A nanobody against a Novosphingobium PepSY domain

The starting design is a nanobody that sits over a short loop and the neighboring strands of a PepSY domain-containing protein from Novosphingobium. Every structure and binding outcome here is a computational prediction, and none comes from an experiment.

Target sequence: MVLALSVGGTAALPARAEAQNGEQGQVRKERRAGNILSSRQIEKIVLPRMSGMQYIGPEYDPAAMAYRLKFIENGKVYYVDVDARTGRIIGQSH

Starting nanobody: QVQLQESGGGLVQAGGSLRLSCAASGNISDIRSIGWYRQAPGKEREFVAAILRGGYTRYADSVKGRFTISRDNAKNTVYLQMNSLKPEDTAVYYCASPFGDYWGQGTQVTVSS

Folding the sequences together gives this model.
Amino acid sequence: MVLALSVGGTAALPARAEAQNGEQGQVRKERRAGNILSSRQIEKIVLPRMSGMQYIGPEYDPAAMAYRLKFIENGKVYYVDVDARTGRIIGQSH
Amino acid sequence: QVQLQESGGGLVQAGGSLRLSCAASGNISDIRSIGWYRQAPGKEREFVAAILRGGYTRYADSVKGRFTISRDNAKNTVYLQMNSLKPEDTAVYYCASPFGDYWGQGTQVTVSS
Repeated sequence: MVLALSVGGTAALPARAEAQNGEQGQVRKERRAGNILSSRQIEKIVLPRMSGMQYIGPEYDPAAMAYRLKFIENGKVYYVDVDARTGRIIGQSH
Repeated sequence: QVQLQESGGGLVQAGGSLRLSCAASGNISDIRSIGWYRQAPGKEREFVAAILRGGYTRYADSVKGRFTISRDNAKNTVYLQMNSLKPEDTAVYYCASPFGDYWGQGTQVTVSS
């Protein structure tokens, strides 16, 4: 694993687990239709560019067909929004 | 910031049609897409339709073929044309930017049988 500071939240916060159930259902549906990349594929594209920040996980918005990858640095939350169909970064916090 | 305002809701008989509008104002350059959601009393909010910056559209299975989302960039307005309305379409309809960053106040749609 590449992330030295974060163990990774497979035993993640309750709120994340609840969101993952709903979001994972939407992701599986979109993956079956061949419409979007997986969160793992998106992470491979984005995480190398965000070294030095603590990655806290993805969020998927089915309406936007986009992932929001969330990070923490110095107590502040940052996010990077990525087009789920193409893997292109389409927005960032501030 | 961004402000979103829905309009066009009302009472309609089953089989009828309504067109909802979502007008956007403020720093709208930050809006990459607009989605429509709805919430019936006692139920979870659910996705209805969305239109992305490139014009790509998406629909929930329950509304495909009946609802059409479109955009008028000159007016910064997104429309939801709702045809063949059913009683189960009764809900408050909201427009929202991605990830819930901005929401409208909602507009009531009531479909009588």

Residues are numbered sequentially along each chain, not by an antibody scheme. The binder's framework residue Phe47 and CDR2 residues Ala50, Leu52, Tyr56 and Arg58 gather around the target's Pro62 to Met65 stretch. From CDR3, Pro98 meets the same stretch, while Phe99 and Asp101 lie against the strands. Each variant makes one mutation in the baseline, the best design so far.

F99M, in CDR3, greatly reduces predicted binding. Phe99 lies against target Glu59, Tyr60, Asp61, Ala66, Tyr67, Arg68 and Asp81, and its backbone hydrogen-bonds to Asp61. With methionine, the calculation finds no reliable placement for the binder. A flexible chain may be a poor substitute for a flat ring on this surface.

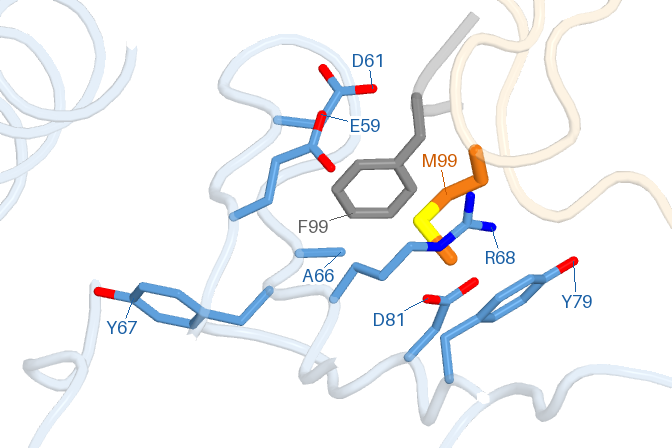
F99M on the baseline pose, with the old side chain gray, the new one orange and target residues, including Asp61, Tyr67 and Arg68, blue. Dashes in these pictures mark polar contacts in a single prediction; the text follows the consensus of the predictions, so the two can differ.

D101Y, also in CDR3, is strongly disfavored by the calculation. Asp101 forms a salt bridge with target Arg68, which neutral tyrosine cannot do, and the variant has no convincing bound arrangement. Lost charge and added bulk could both contribute.

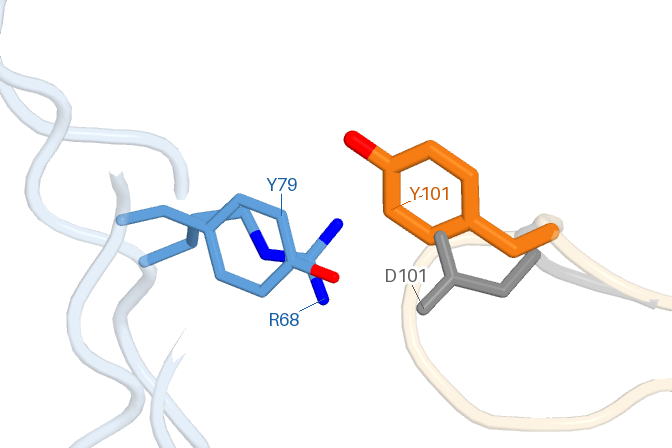
D101Y on the baseline pose, beside target Arg68 and Tyr79.

D30R, in CDR1, improves predicted binding and joins the baseline. Aspartate had no lasting target contact, and arginine only grazes target Gln92. The binder also shifts, bringing its framework Glu44 near the like-charged target Glu18. These contacts do not explain the gain.

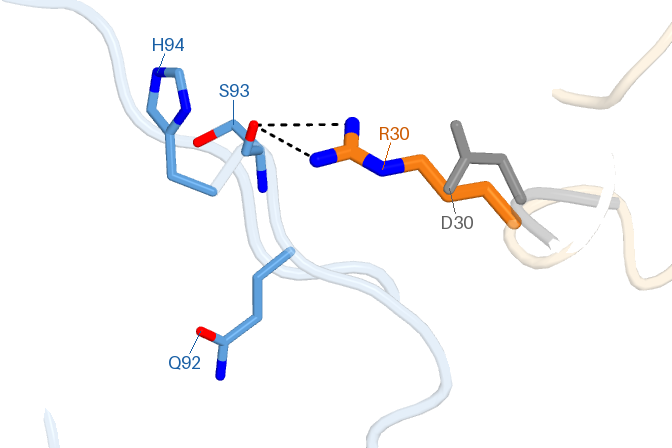
D30R with target Gln92, Ser93 and His94.

With D101Q, the modelled interaction gets much weaker. Glutamine hydrogen-bonds to target Tyr79 in a shifted pose, but the salt bridge to Arg68 is gone. A neutral polar group apparently cannot stand in for the negative charge.

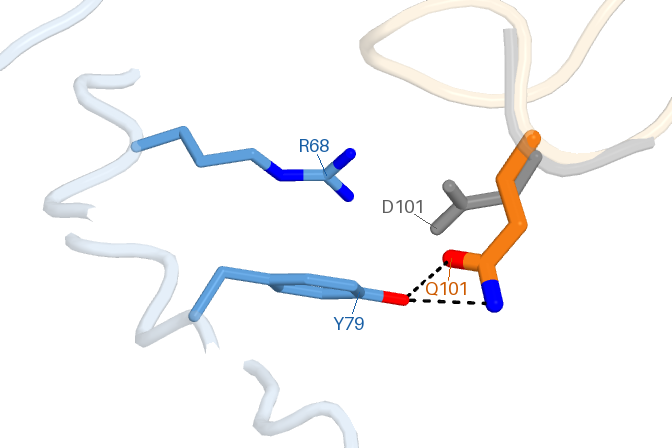
D101Q with target Arg68 and Tyr79.

R53D, in CDR2, is favored by the calculation and carried forward. Arg53 rested against target Arg88, putting two positive charges together. Aspartate forms a salt bridge there instead, touches target Ile90 and makes a backbone hydrogen bond to Arg85. Turning repulsion into attraction plausibly outweighs its closeness to the target's acidic Asp83.

The binder shifts too. Its Leu52 reaches target Arg85, its Ala50 leaves target Ala63, and its Glu44 moves away from target Glu18. Binder Arg58 trades a salt bridge with target Glu30 for a hydrogen bond to the Ala63 backbone.

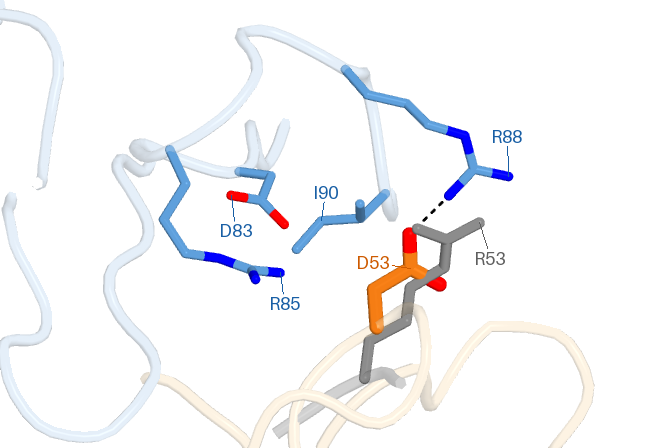
R53D with target Asp83, Arg85, Arg88 and Ile90.

R30P leaves predicted binding about the same, so arginine stays. In the current baseline, Arg30 hydrogen-bonds to the backbone of target Gln92 and His94, whereas proline just brushes Ile90. Those bonds seem to add little.

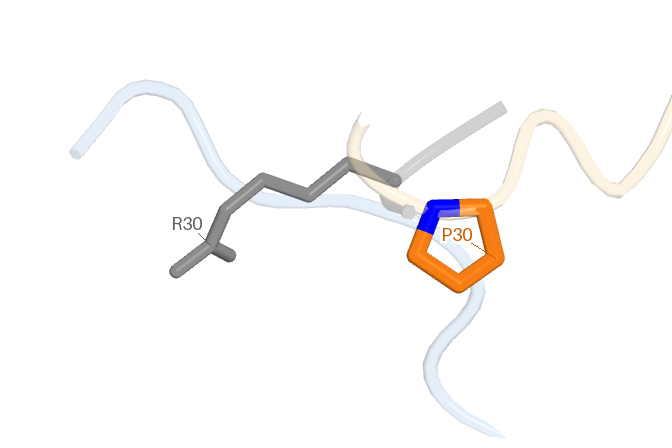
R30P, with no target residue near enough to draw.

D53L weakens the modelled interaction. Leucine keeps the backbone hydrogen bond to target Arg85 and rests against Asp83, but cannot pair with Arg88. Binder Arg58 swaps back from target Ala63 to Glu30, and binder Leu52 leaves Arg85. The result suggests that the charge pair at position 53 has value beyond removing a repulsion.

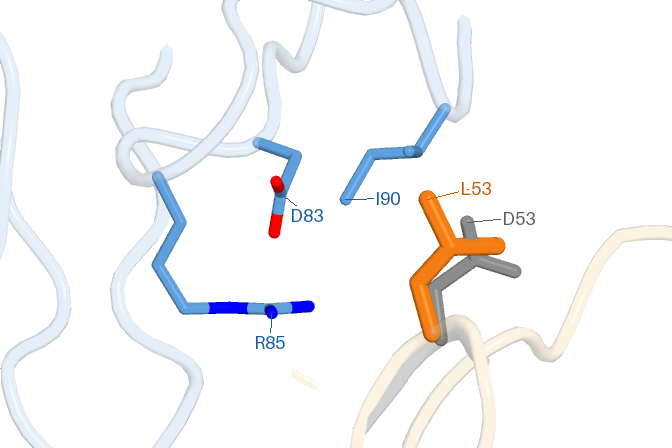
D53L with target Asp83, Arg85 and Ile90.

F99Y sharply reduces predicted binding. Tyrosine adds only a hydroxyl, yet the binder adopts a different pose. The ring leaves phenylalanine's site for target Gly22, Glu23, Gln26 and Pro62, with a hydrogen bond to the Tyr60 backbone. The original site may have no room for the extra polar group.

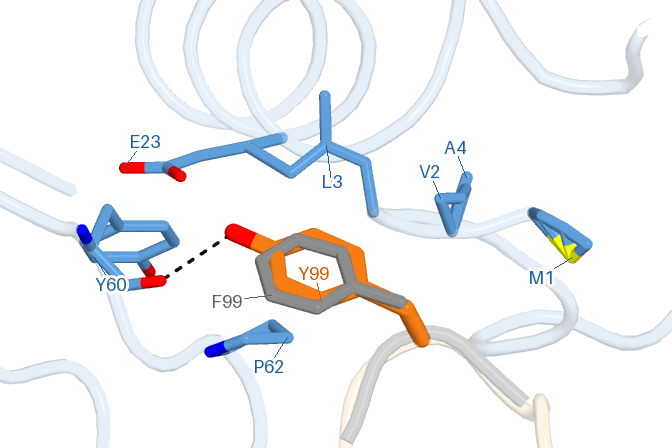
F99Y with target residues including Glu23, Tyr60 and Pro62.

R30N makes no clear difference to predicted binding and is not kept. Asparagine touches target Gly91 in place of arginine's bonds to Gln92 and His94, and binder Arg58 regains its salt bridge with target Glu30. The exchange appears roughly even.

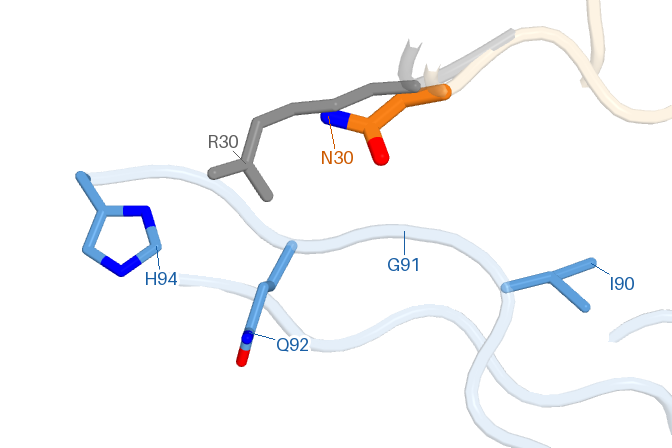
R30N with target Ile90, Gly91, Gln92 and His94.

The calculation disfavors F99I. The binder sits differently, and of phenylalanine's broad set of target contacts, isoleucine keeps only Glu59 and Asp61. As with methionine, hydrophobicity alone seems insufficient without the ring's shape.

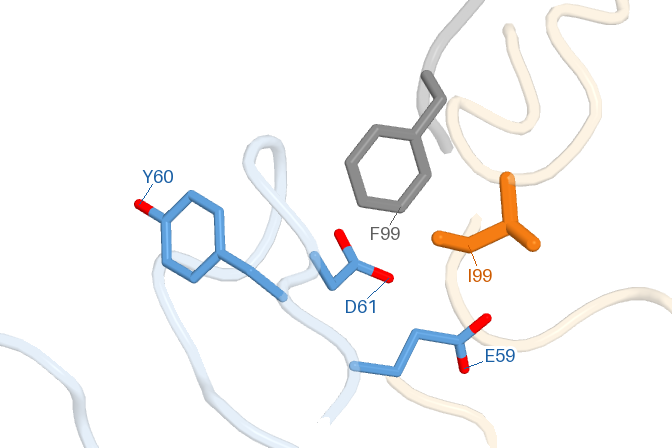
F99I with target Glu59, Tyr60 and Asp61.

After R30A, predicted binding is essentially unchanged, and the baseline stands. Alanine gives up the bonds to target Gln92 and His94 and makes no persistent contact of its own, further evidence that arginine's reach is dispensable.

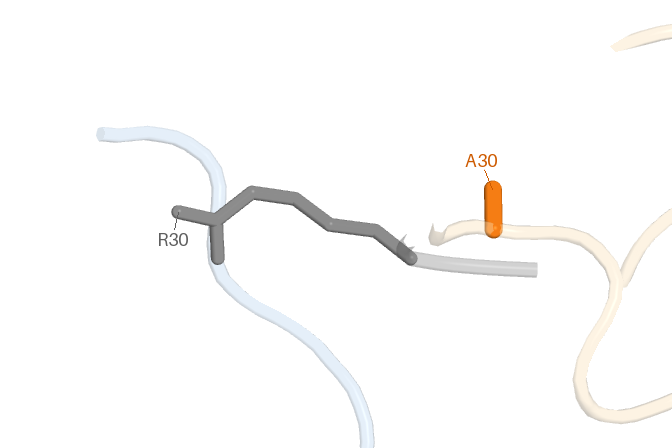
R30A, with no target residue close enough to show.

R32N, in CDR1, leaves the modelled interaction about as strong and is set aside. Arg32 touches target Ile90 but sits near the positive Arg88. Asparagine removes that charge, keeps the Ile90 contact and hydrogen-bonds to its backbone, while binder Arg58 recovers target Glu30. The contacts look helpful and do not explain why nothing is gained.

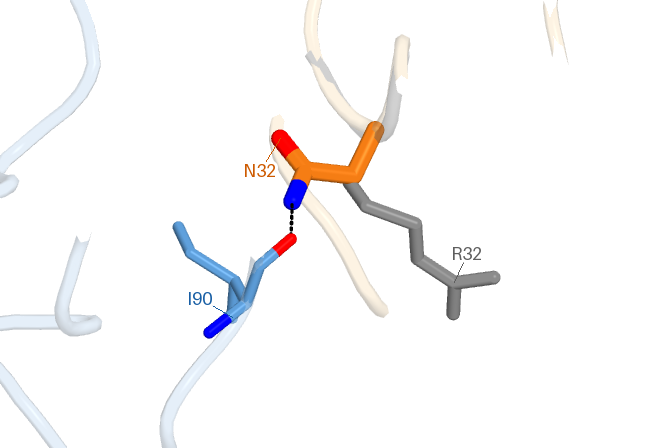
R32N beside target Ile90.

R30E is neither favored nor disfavored by the calculation, so Arg30 remains. Glutamate only skims target Ile90 and His94, losing arginine's backbone bonds. Since even a charge reversal is tolerated, the earlier gain from D30R is hard to attribute to positive charge.

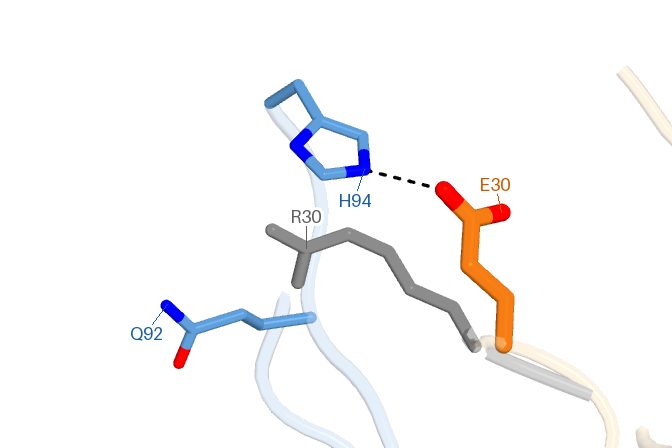
R30E with target Gln92 and His94.

P98N, in CDR3, brings a large drop in predicted binding. Proline rests on target Ala64, and with asparagine no dependable pose emerges. Proline restricts the backbone, so it may also hold neighboring Phe99 in place, though one substitution cannot separate that role from direct contact.

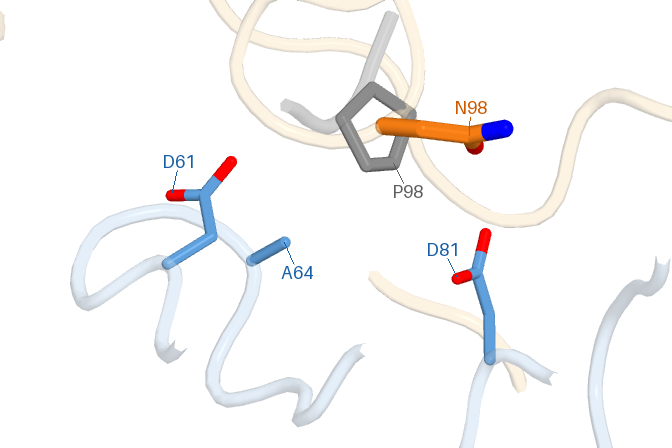
P98N on the baseline pose, with target Asp61, Ala64 and Asp81.

R32Y strengthens the modelled interaction and enters the baseline. Tyrosine keeps arginine's contact with target Ile90, avoids the repulsion from Arg88, and extends across Ala66 and Asp81, hydrogen-bonding to the latter. Asparagine also removed the charge without benefit, so the ring's packing and its bond to Asp81 are the likelier sources of the gain.

Nearby, binder Ser33, Ala50 and Tyr56 settle against target Ala64, Ala63 and Met65, respectively. Binder Leu52 loses target Arg85, Asp53 loses target Ile90, and Arg58 gives up its bond to the target's Ala63 backbone.

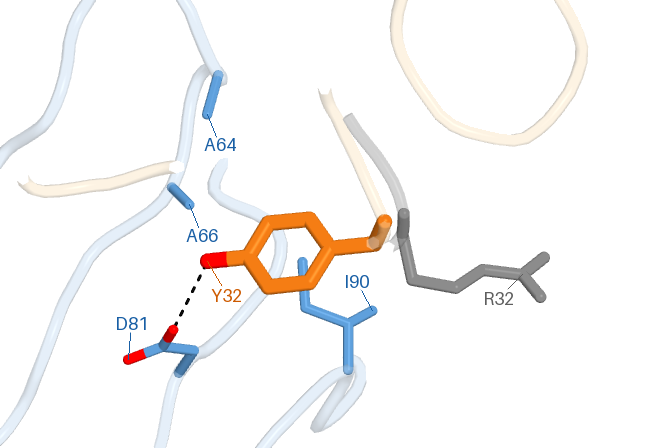
R32Y with target Ala64, Ala66, Asp81 and Ile90.

With L52N, in CDR2, predicted binding holds level and the baseline stays. Leucine lies against target Ala64 and Met65, while asparagine has no stable contact. This hydrophobic contact appears to bear little of the load.

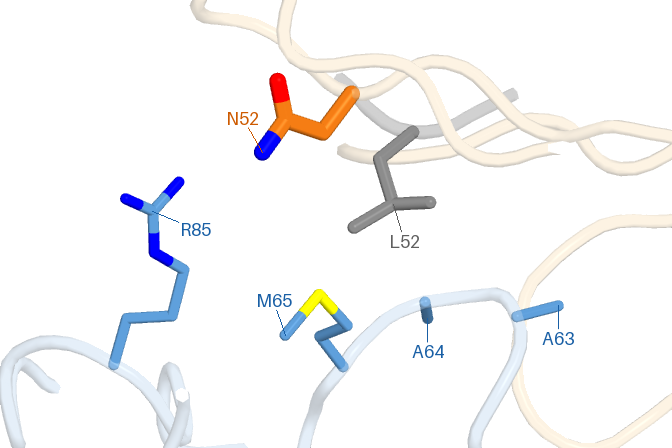
L52N with target Ala63, Ala64, Met65 and Arg85.

L52T has little effect on predicted binding and is not adopted. The smaller threonine replaces leucine's packing with glancing contacts to target Ala64 and Arg85, and binder Arg58 comes to rest against target Pro62. Position 52 again seems tolerant of a polar side chain.

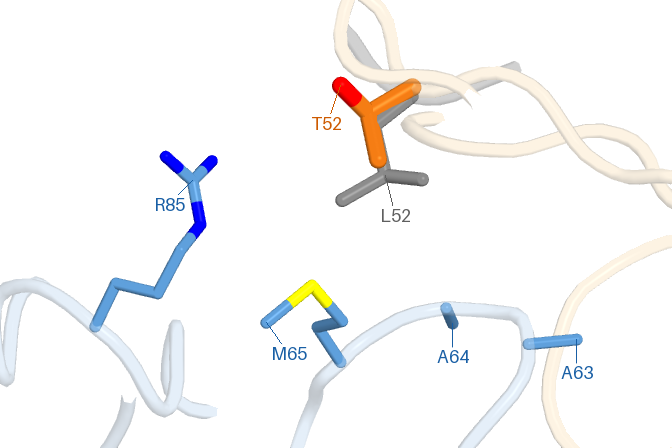
L52T with target Ala63, Ala64, Met65 and Arg85.

D101W makes the modelled interaction far weaker. Tryptophan leans on target Tyr79 but forfeits the Arg68 salt bridge, and in the shifted pose binder Phe99 loses target Asp81. Tyrosine, glutamine and tryptophan all lack aspartate's charge, the simplest explanation for their shared outcome.

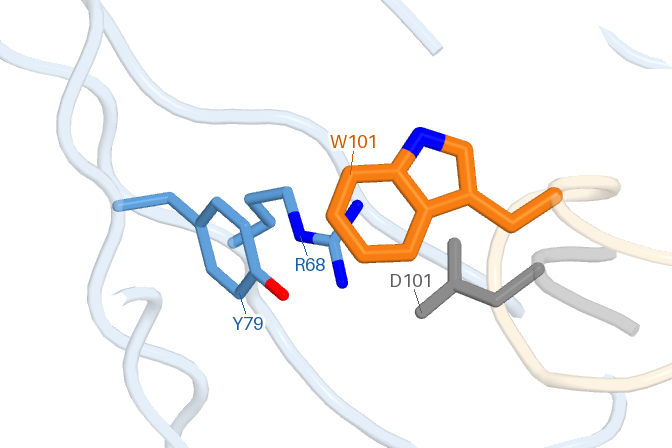
D101W with target Arg68 and Tyr79.

R58V, in CDR2, is heavily disfavored by the calculation. In this baseline, Arg58 forms a salt bridge with target Glu30, hydrogen-bonds to the Pro62 backbone and lies along Met65. Short, nonpolar valine can supply neither polar interaction, and no trustworthy pose is found. Earlier baselines managed without the salt bridge, so the loss probably involves more than charge.

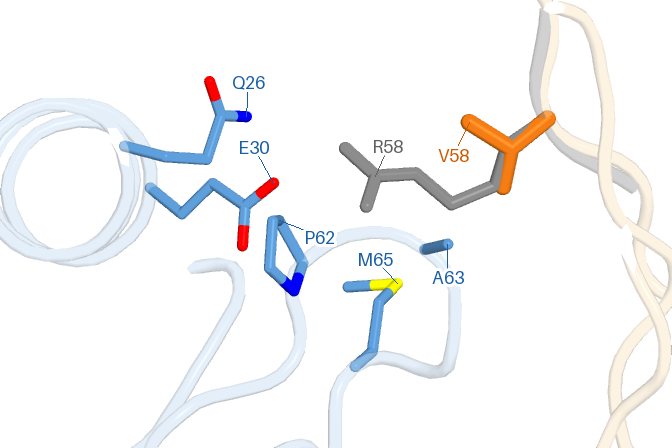
R58V on the baseline pose, with target Gln26, Glu30, Pro62, Ala63 and Met65.

The best design of the series carries D30R, R32Y and R53D. Its predicted binding is far better than that of the start, and its interface is modelled with confidence.

Final nanobody: QVQLQESGGGLVQAGGSLRLSCAASGNISRIYSIGWYRQAPGKEREFVAAILDGGYTRYADSVKGRFTISRDNAKNTVYLQMNSLKPEDTAVYYCASPFGDYWGQGTQVTVSS

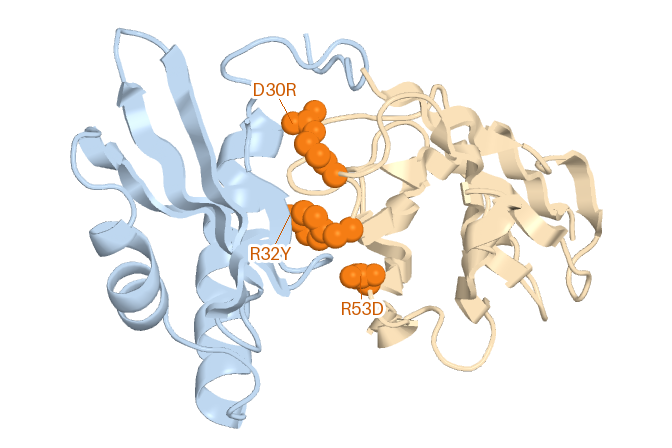
The final complex, with the target pale blue, the binder pale orange and the side chains changed by D30R, R32Y and R53D as orange spheres.

Against this target, the predictions favor a binder that covers the Pro62 to Met65 stretch and anchors CDR3 on the adjacent strands. That calls for proline at binder position 98, a plain phenyl ring at 99 and a negative charge at 101 facing target Arg68. In CDR2, they favor a long, hydrogen-bonding arginine at 58. Every replacement tried at these positions reduces predicted binding, even one as conservative as phenylalanine to tyrosine.

Around that core, the predictions favor tyrosine at binder position 32, where it can both pack and hydrogen-bond to target Asp81. They also favor aspartate over arginine or leucine at 53, probably because of target Arg88, although that salt bridge is not among the final model's steady contacts. Binder position 52 accepts the polar residues tried, and position 30 accepts varied replacements for arginine. The changes to avoid are a positive charge at 53, a neutral residue at 101, a short nonpolar one at 58, and disturbing the Pro98 and Phe99 pair.